# Design review: a nanobody against a MaoC-like domain-containing protein

The target is the MaoC-like domain-containing protein from Vibrio ishigakensis.

Target sequence: MFLTPYFVQENNQFHFTRAQASNFAKGIAGDFNPIHDEDNSRFCVPGDLLFAVMLQQEGISRSMEFTFSGMVTEGTELHINHESEENKAVVDENDKVYLACTVRAKTVRMPSLSKK

Starting nanobody, numbered sequentially rather than by an antibody scheme: QVQLVESGGGSVQAGGSLRLSCAASGVTSGILLMGWFRQAPGKQREFVAAILVKLGATYYADSVKGRFTITRDNAKNTMYLQMDSLKPEDTAVYYCNARRRSSGDYIPQYWGQGTQVTVSS

The predicted pose of the binder on its target:
């Protein structure tokens, strides 16, 4: 797991520490924005890191469209909501969405059917 | 914007090899992911391989695992696809793809014009 140094995962939940997110921002992403400094009162997790974790867990297709919708802070317990194959999101325990993924339908009509 | 230009396509016998290149230019800061998709005639464009730009992690479609290798040269903003043990079903137009975070929340995709790969029996 090449992302293992940069998040904590237990069962179906994950979170980030300030150190993990800061080390990713500065050491991997070259992102020196002060909001990723461990001691910043307005600390947030880099969006690149959240995106990478979601891709590792959900894979990639041309049909996936991504939108950030919230800033993750240290210790927020996250999981991926799999309500449908078409809609996936990184959410917290209160169902707040932080990164949404919409998957467009694979086909616009059904093939020939023998039974339903 | 991001401009993507593919090269390295061509014709090869089954069992042969090709190496595709994708050069990225324009506003390349903020690219999160680069990858390859392919489209055979009459088919939808399908995922082949991708690489996370900052971390270097790679992803492959099951149909190409063990045969294709994606790499990136950060200094040149160029991504490569080494395709070994090619099969006739690999025949397609191969498209370079990038996903870039803009100043907003949406992560748009950018596409190259494609390069033809033809594998004959």
């Amino acid at each position: 797991m090449f992302l293992t140094p940069y998040f904590v995962q237990e069962n179906n939940q994950f979170h980030f520490t300030r150190a993990q997110a800061s080390n990713f921002a500065k050491g991997i992403a070259g992102d020196f924005n002060p909001i990723h400094d461990e001691d910043n009162s307005r600390f947030c997790v880099p969006g690149d890191l959240l995106f990478a974790v979601m891709l590792q867990q959900e894979g990639i297709s041309r049909s996936m469209e991504f939108t950030f919708s919230g800033m993750v802070t240290e210790g927020t317990e996250l999981h991926i909501n799999h309500e449908s194959e078409e809609n996936k999101a990184v959410v917290d325990e209160n169902d707040k969405v932080y990164l949404a993924c919409t998957v467009r339908a694979k086909t616009v009509r059904m093939p020939s059917l023998s039974k339903k | 914007q991001v401009q993507l230009v593919e090269s390295g396509g061509g014709s090869v016998q089954a069992g042969g090899s090709l190496r595709l290149s994708c050069a990225a230019s324009g506003v390349t800061s903020g690219i999160l992911l680069m990858g390859w998709f392919r489209q055979a005639p009459g088919k939808q464009r399908e995922f082949v391989a991708a690489i996370l730009v900052k971390l270097g992690a790679t992803y492959y479609a099951d149909s190409v695992k063990g045969r294709f290798t994606i790499t990136r040269d950060n200094a040149k903003n160029t991504m490569y696809l080494q395709m070994d043990s090619l099969k006739p079903e690999d025949t397609a137009v191969y498209y370079c793809n990038a996903r870039r975070r803009s100043s907003g929340d949406y992560i748009p995709q950018y596409w190259g014009q494609g390069t033809q790969v033809t594998v004959s029996s």

Nothing here was measured; all structures and effects on binding are model predictions.

## 1. Candidate I107V

I107V seems to enhance predicted affinity. Binder Ile107, in CDR3, lies against target Phe51, Phe66 and Phe68 and shares a backbone hydrogen bond with Phe66. Valine keeps all of this except the Phe51 contact, while binder Leu32 now reaches Phe68. Valine is one carbon smaller but still branched near the backbone, which suits strand pairing, so it may simply fit more comfortably among these rings. This candidate becomes the running best.

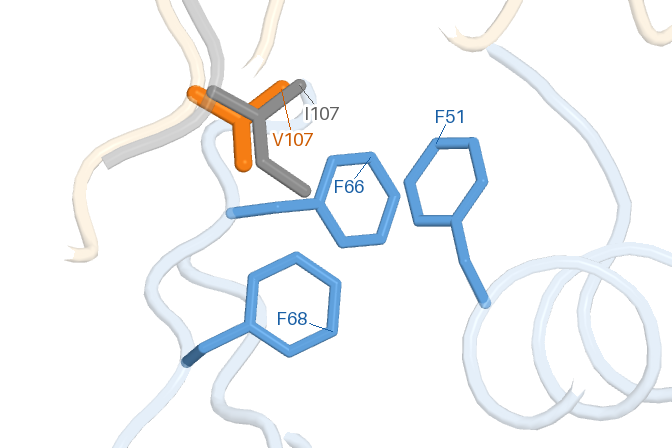
I107V beside target Phe51, Phe66 and Phe68, with the old side chain gray, the new one orange and target residues blue. Dashes in these pictures mark polar contacts in a single prediction; some don't hold up in repeat predictions, and the text doesn't count them.

## 2. Candidate L32F

The L32F variant is predicted to bind the target far worse. In the running best, CDR1 Leu32 touches target Asp48, Phe51 and Phe68. The variant cannot be placed reliably, so its contacts are unknown. Although a phenylalanine might seem a natural partner for these aromatics, its larger, rigid ring may not fit the space. Leu32 stays.

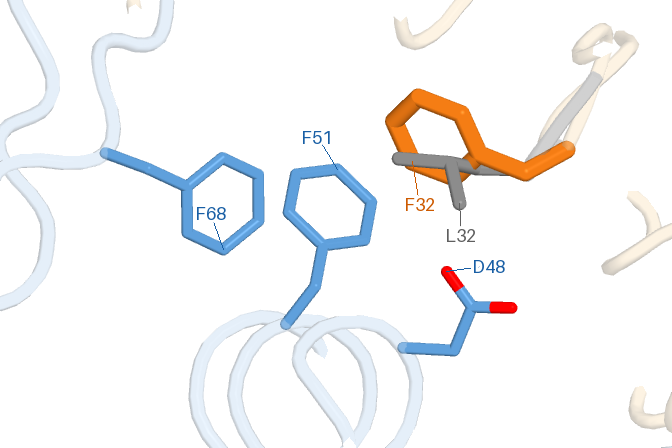
L32F with target Asp48, Phe51 and Phe68.

## 3. Candidate K54I/R101Y/Y106F

K54I/R101Y/Y106F is expected to strongly disfavor complex formation. Beforehand, CDR2 Lys54 rests on target Ala29, CDR3 Arg101 rests on target Phe68, and CDR3 Tyr106 grazes the target strand from Glu65 to Thr67. The substitutions remove two positive charges and a hydroxyl, but with no dependable bound structure, the loss cannot be traced to any one of them. None is kept.

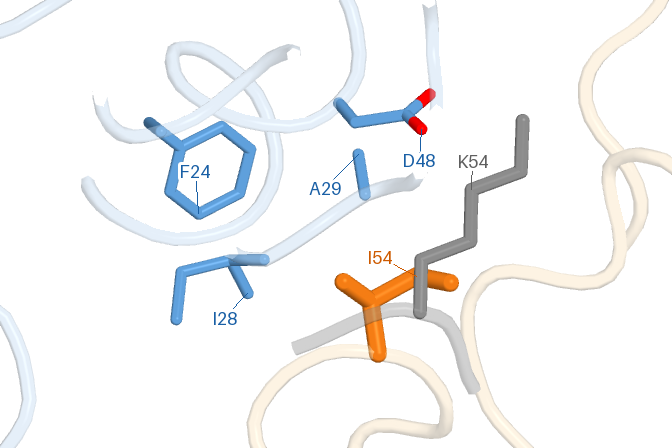
K54I with target Phe24, Ile28, Ala29 and Asp48.

## 4. Candidate R99M

R99M gives a better predicted binder. CDR3 Arg99 hydrogen-bonds to the backbone of target Ser61 and Met64 and leans on Phe66. Methionine gives up those bonds and settles against Met64 and Phe66. Nearby, binder Tyr106 gains a hydrogen bond and packing with target Glu65, and binder Gln109 bonds to the Ser61 backbone, though some contacts elsewhere lapse. A flexible, neutral side chain is probably easier to bury here than a charge. Met99 joins Val107 in the running best.

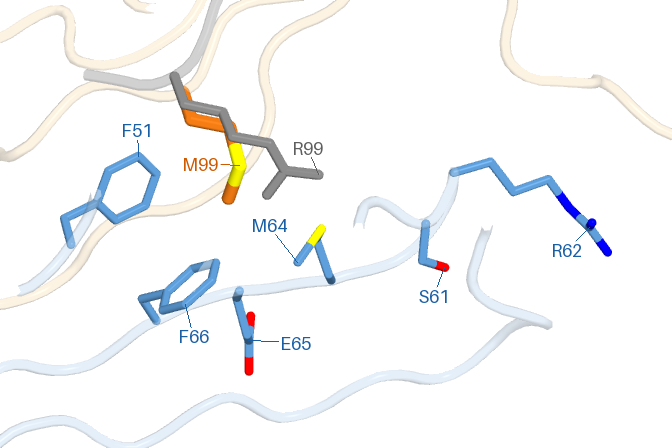
R99M with target Phe51, Ser61, Arg62, Met64, Glu65 and Phe66.

## 5. Candidate L33N

Modelling L33N suggests much poorer binding to the target. Binder Leu33, in CDR1, sits against the target's helical residues Phe51 and Leu55. Asparagine only brushes target Leu55 and Ile60, and Phe51 trades its contact with binder Leu52 for one with Met99. Asparagine is close to leucine in size, so the likely problem is a polar amide facing a greasy surface. Leu33 is retained.

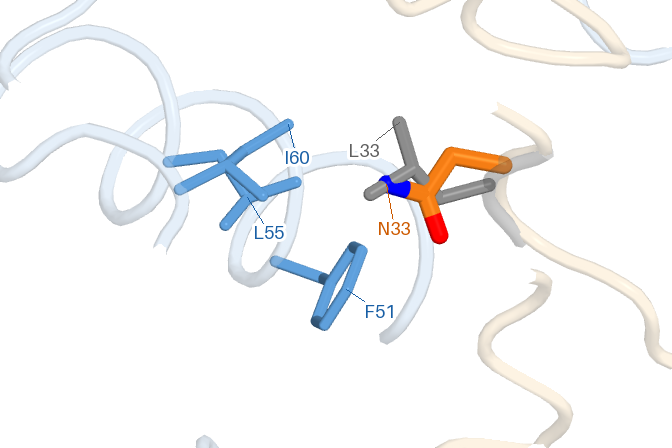
L33N with target Phe51, Leu55 and Ile60.

## 6. Candidate L33S

After L33S, the predicted affinity for the target is lower. Serine loses leucine's packing against target Phe51 and Leu55, scarcely reaching Phe51. Binder Met99 exchanges target Met64 for Phe51, and binder Gln109 picks up contacts with target Arg62 and Ser63. The penalty is milder than with asparagine, perhaps because serine brings a smaller polar group to the hydrophobic patch. The running best is unchanged.

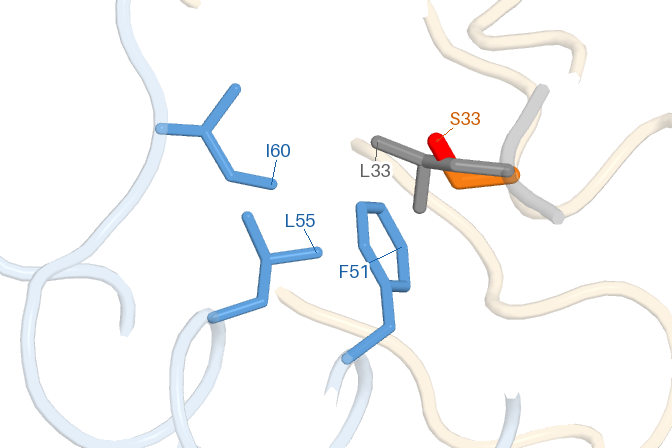
L33S with target Phe51, Leu55 and Ile60.

## 7. Candidate L55Y/R101V/V107A

L55Y/R101V/V107A seems to diminish predicted affinity sharply. In the running best, CDR2 Leu55 contacts target Phe2, Leu3 and Ile28, while binder Arg101 and Val107 together cover target Phe66 and Phe68. No trustworthy arrangement emerges for the variant. Shortening both CDR3 side chains could uncover those rings, and tyrosine could crowd the CDR2 site, but these effects cannot be separated. All three substitutions are dropped.

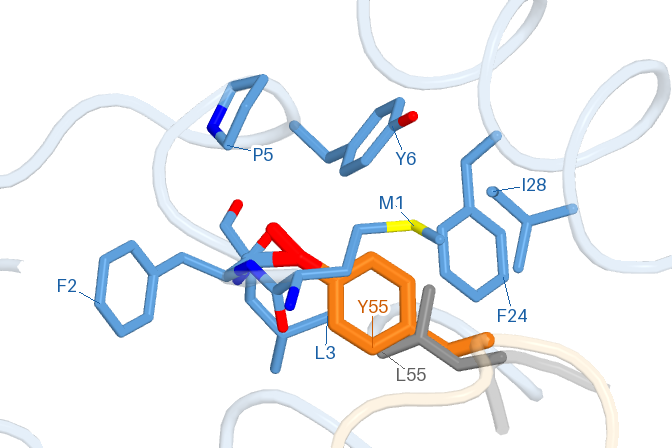
L55Y with target residues including Phe2, Leu3, Tyr6, Phe24 and Ile28.

## 8. Candidate R101G

The R101G variant probably binds the target worse, according to the model. CDR3 Arg101 lies against target Phe68, whereas glycine makes no lasting contact. A new contact between binder Thr58 and target Lys116 does not compensate. Arginine's long side chain plausibly serves as a cover for the ring, and glycine may also loosen the loop. Arg101 stays.

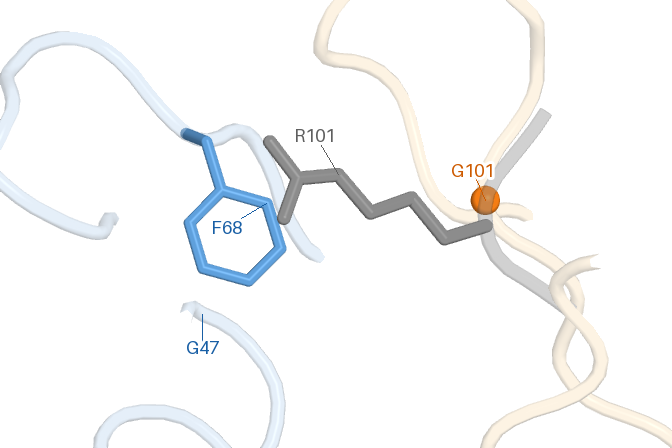
R101G with target Gly47 and Phe68.

## 9. Candidate A50L/I51S/D105E

A50L/I51S/D105E is predicted to favor complex formation. In CDR2, Ala50 hardly reaches target Ile60, while leucine packs against both Ile60 and Met110. Binder position 51 makes no consistent target contact as either residue. In CDR3, Glu105 preserves the backbone hydrogen bond with target Phe68 but loses aspartate's packing there. Binder Leu33 also loses target Leu55, and binder Leu55 loses target Leu3.

The added hydrophobic packing of Leu50 is a plausible explanation, but no candidate isolates it. All three substitutions enter the running best.

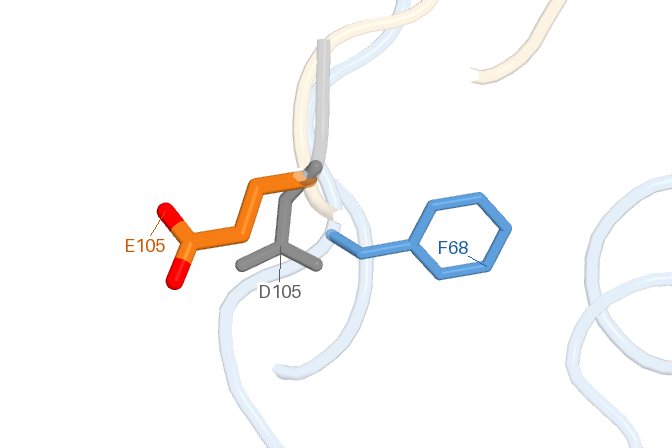
D105E with target Phe68.

## 10. Candidate V107Y

V107Y makes a far worse binder in the model. Tyrosine keeps valine's backbone bond to target Phe66 and its packing with Phe66 and Phe68, then adds Phe51 and a hydrogen bond to Asp48. However, binder Arg101 leaves Phe68 for a salt bridge with Asp48, and framework Gln44 loses target Arg62. The bulky ring may gain its contacts at the expense of the surrounding fit, consistent with valine outperforming isoleucine here. Val107 is retained.

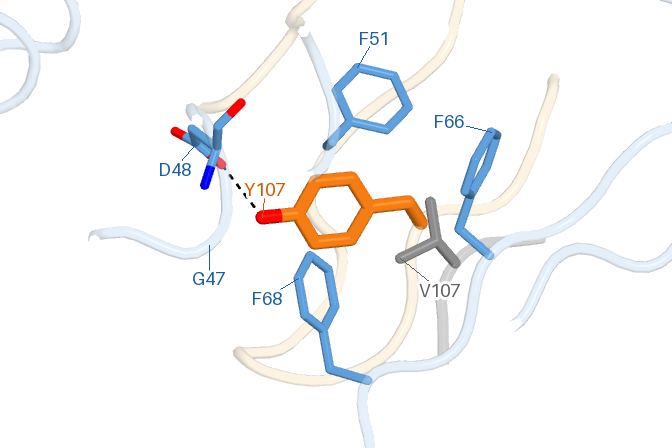
V107Y with target Gly47, Asp48, Phe51, Phe66 and Phe68.

## 11. Candidate L55W

Modelling L55W suggests poorer binding to the target. At this stage, CDR2 Leu55 nestles among target Phe2, Phe24 and Ile28. Tryptophan keeps Phe24 but swaps the other two for Tyr6 and Ala52. It seems too large to sit where leucine does, so hydrophobicity alone is probably not enough. The running best keeps leucine.

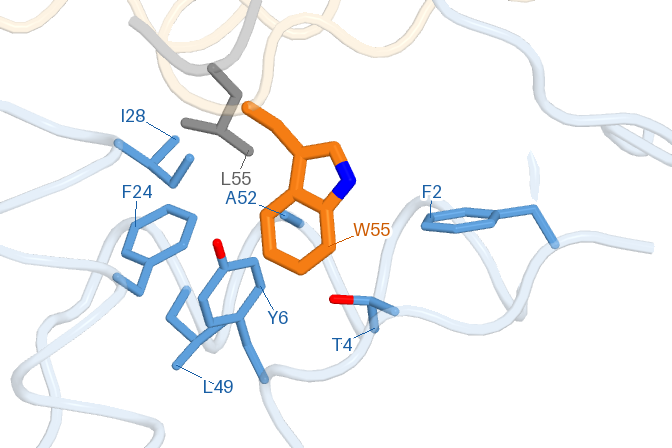
L55W with target residues including Phe2, Tyr6, Phe24, Ile28 and Ala52.

## 12. Candidate L33R/L50R/Y59F

After L33R/L50R/Y59F, the computed affinity is much lower. In the running best, Leu33 meets target Phe51, Leu50 meets target Ile60 and Met110, and CDR2 Tyr59 meets target Met110 and Pro111. The variant finds no convincing position on the target. Two arginines would probably be costly to bury on this nonpolar surface, although their effects cannot be separated from the loss of the tyrosine hydroxyl. Nothing carries forward.

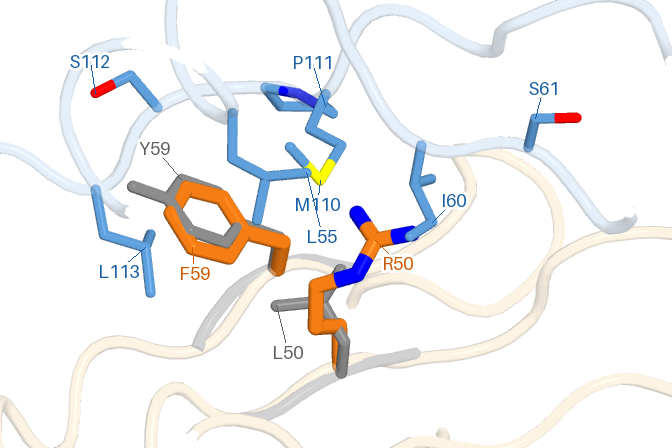
Y59F and L50R, laid onto the earlier design's pose, with target residues including Leu55, Ile60, Met110 and Pro111.

## 13. Candidate Y106D

Y106D seems to diminish predicted affinity. CDR3 Tyr106 both lies against target Glu65 and hydrogen-bonds to it. Aspartate bonds to target Thr67 instead, and binder Met99 gains target Phe51. Losing the ring's packing and placing a negative charge near Glu65 could each contribute to the decline. Tyr106 stays.

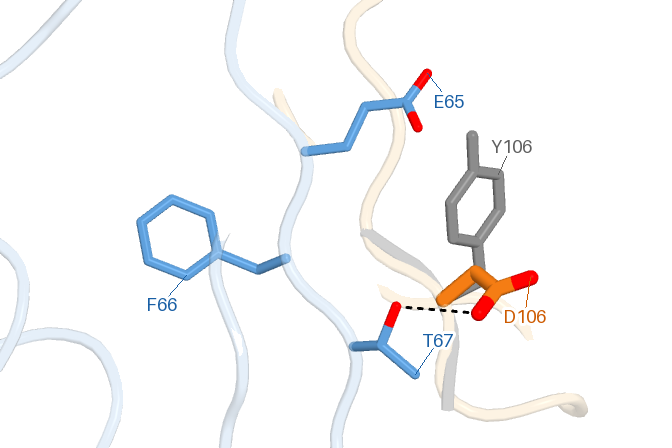
Y106D with target Glu65, Phe66 and Thr67.

## 14. Candidate L33W

The L33W variant is expected to bind the target far worse. Binder Leu33 touches target Phe51, whereas tryptophan reaches target Leu55, Ile60 and Met64. Binder Arg45 and Met99 gain contacts, but binder Leu50 loses target Met110 and binder Gln109 loses its packing with target Met64. The large ring may displace these neighbors. Together with the asparagine and serine results, this suggests that the position needs both nonpolar character and moderate size. Leu33 remains.

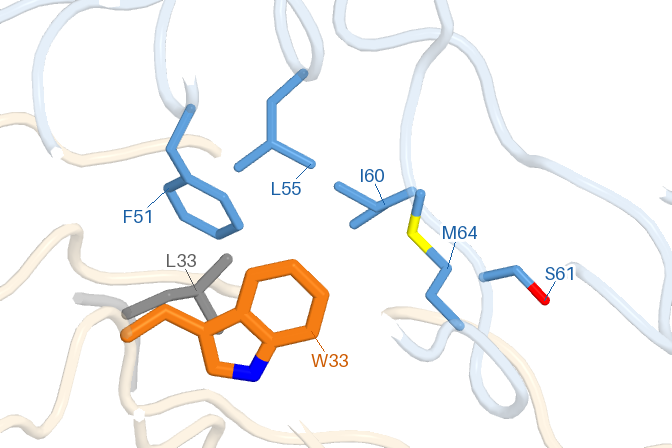
L33W with target Phe51, Leu55, Ile60, Ser61 and Met64.

## 15. Candidate T58I

T58I is predicted to leave complex formation essentially unaffected. CDR2 Thr58 only skims target Leu113, while isoleucine forms a backbone hydrogen bond with target Ser114 and rests against Lys116. These residues lie at the end of the target chain, where mobility and solvent exposure may make extra contacts worth little. The running best keeps Thr58.

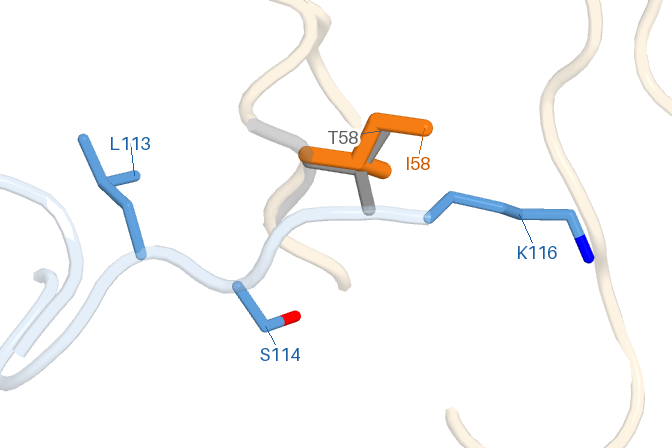
T58I with target Leu113, Ser114 and Lys116.

## 16. Candidate L32I/L55Y/E105P

L32I/L55Y/E105P yields a much worse predicted binder. CDR1 Ile32 keeps target Phe51 but loses Asp48. CDR2 Tyr55 retains target Phe24 and Ile28, gives up Phe2, and gains Ala52 and Asp48, bonding to the latter's backbone. CDR3 Pro105 preserves the backbone bond with target Phe68 and adds packing with Thr67 and Phe68.

The contacts do not clearly explain so large a drop. Losing target Phe2 echoes L55W, but no single substitution can be blamed, and none is kept.

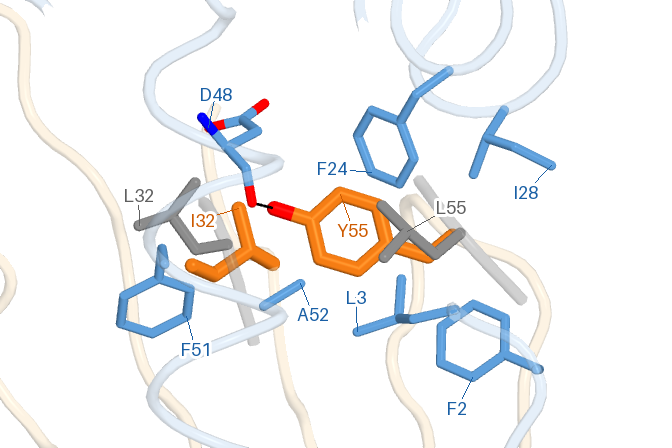
L55Y and L32I with target residues including Phe2, Phe24, Ile28, Asp48, Phe51 and Ala52.

## The overall best design

The best design is candidate 9, which carries A50L/I51S/R99M/D105E/I107V relative to the start. It is predicted to bind far better than the starting nanobody, and its interface is modelled with confidence.

Final sequence: QVQLVESGGGSVQAGGSLRLSCAASGVTSGILLMGWFRQAPGKQREFVALSLVKLGATYYADSVKGRFTITRDNAKNTMYLQMDSLKPEDTAVYYCNAMRRSSGEYVPQYWGQGTQVTVSS

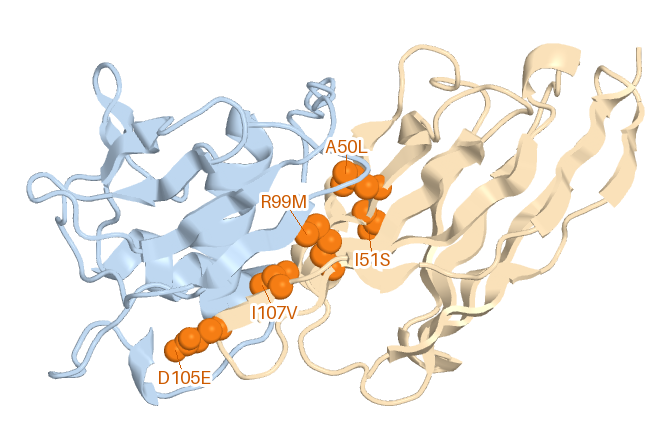
The whole final complex, with the target pale blue, the binder pale orange and side chains that differ from the start as orange spheres.

## What this target wants from a binder

The predictions favor a CDR3 that pairs with the target's strand, through backbone bonds from binder positions 105 and 107 to target Phe68 and Phe66. Around that pairing, they favor a compact valine at 107, a neutral methionine at 99 against target Met64 and Phe66, a long arginine at 101 over Phe68, and a tyrosine at 106 beside target Glu65.

In CDR1 and CDR2, medium-sized aliphatic side chains fare best. Binder Leu32 and Leu33 cover target Phe51, and binder Leu55 fits among target Phe2, Phe24 and Ile28. Binder Leu50, supported only as part of a combined change, joins Tyr59 against target Met110. Binder Phe37, Gln44, Phe47, Gln109 and Trp111 hold the target stretch from Ile60 to Met64, though no candidate tests them.

The predictions argue against polar residues at binder position 33, glycine at 101, aspartate at 106, and aromatic rings at 32, 33, 55 or 107. On this largely hydrophobic surface, they favor a side chain that fits over a bigger one that touches more.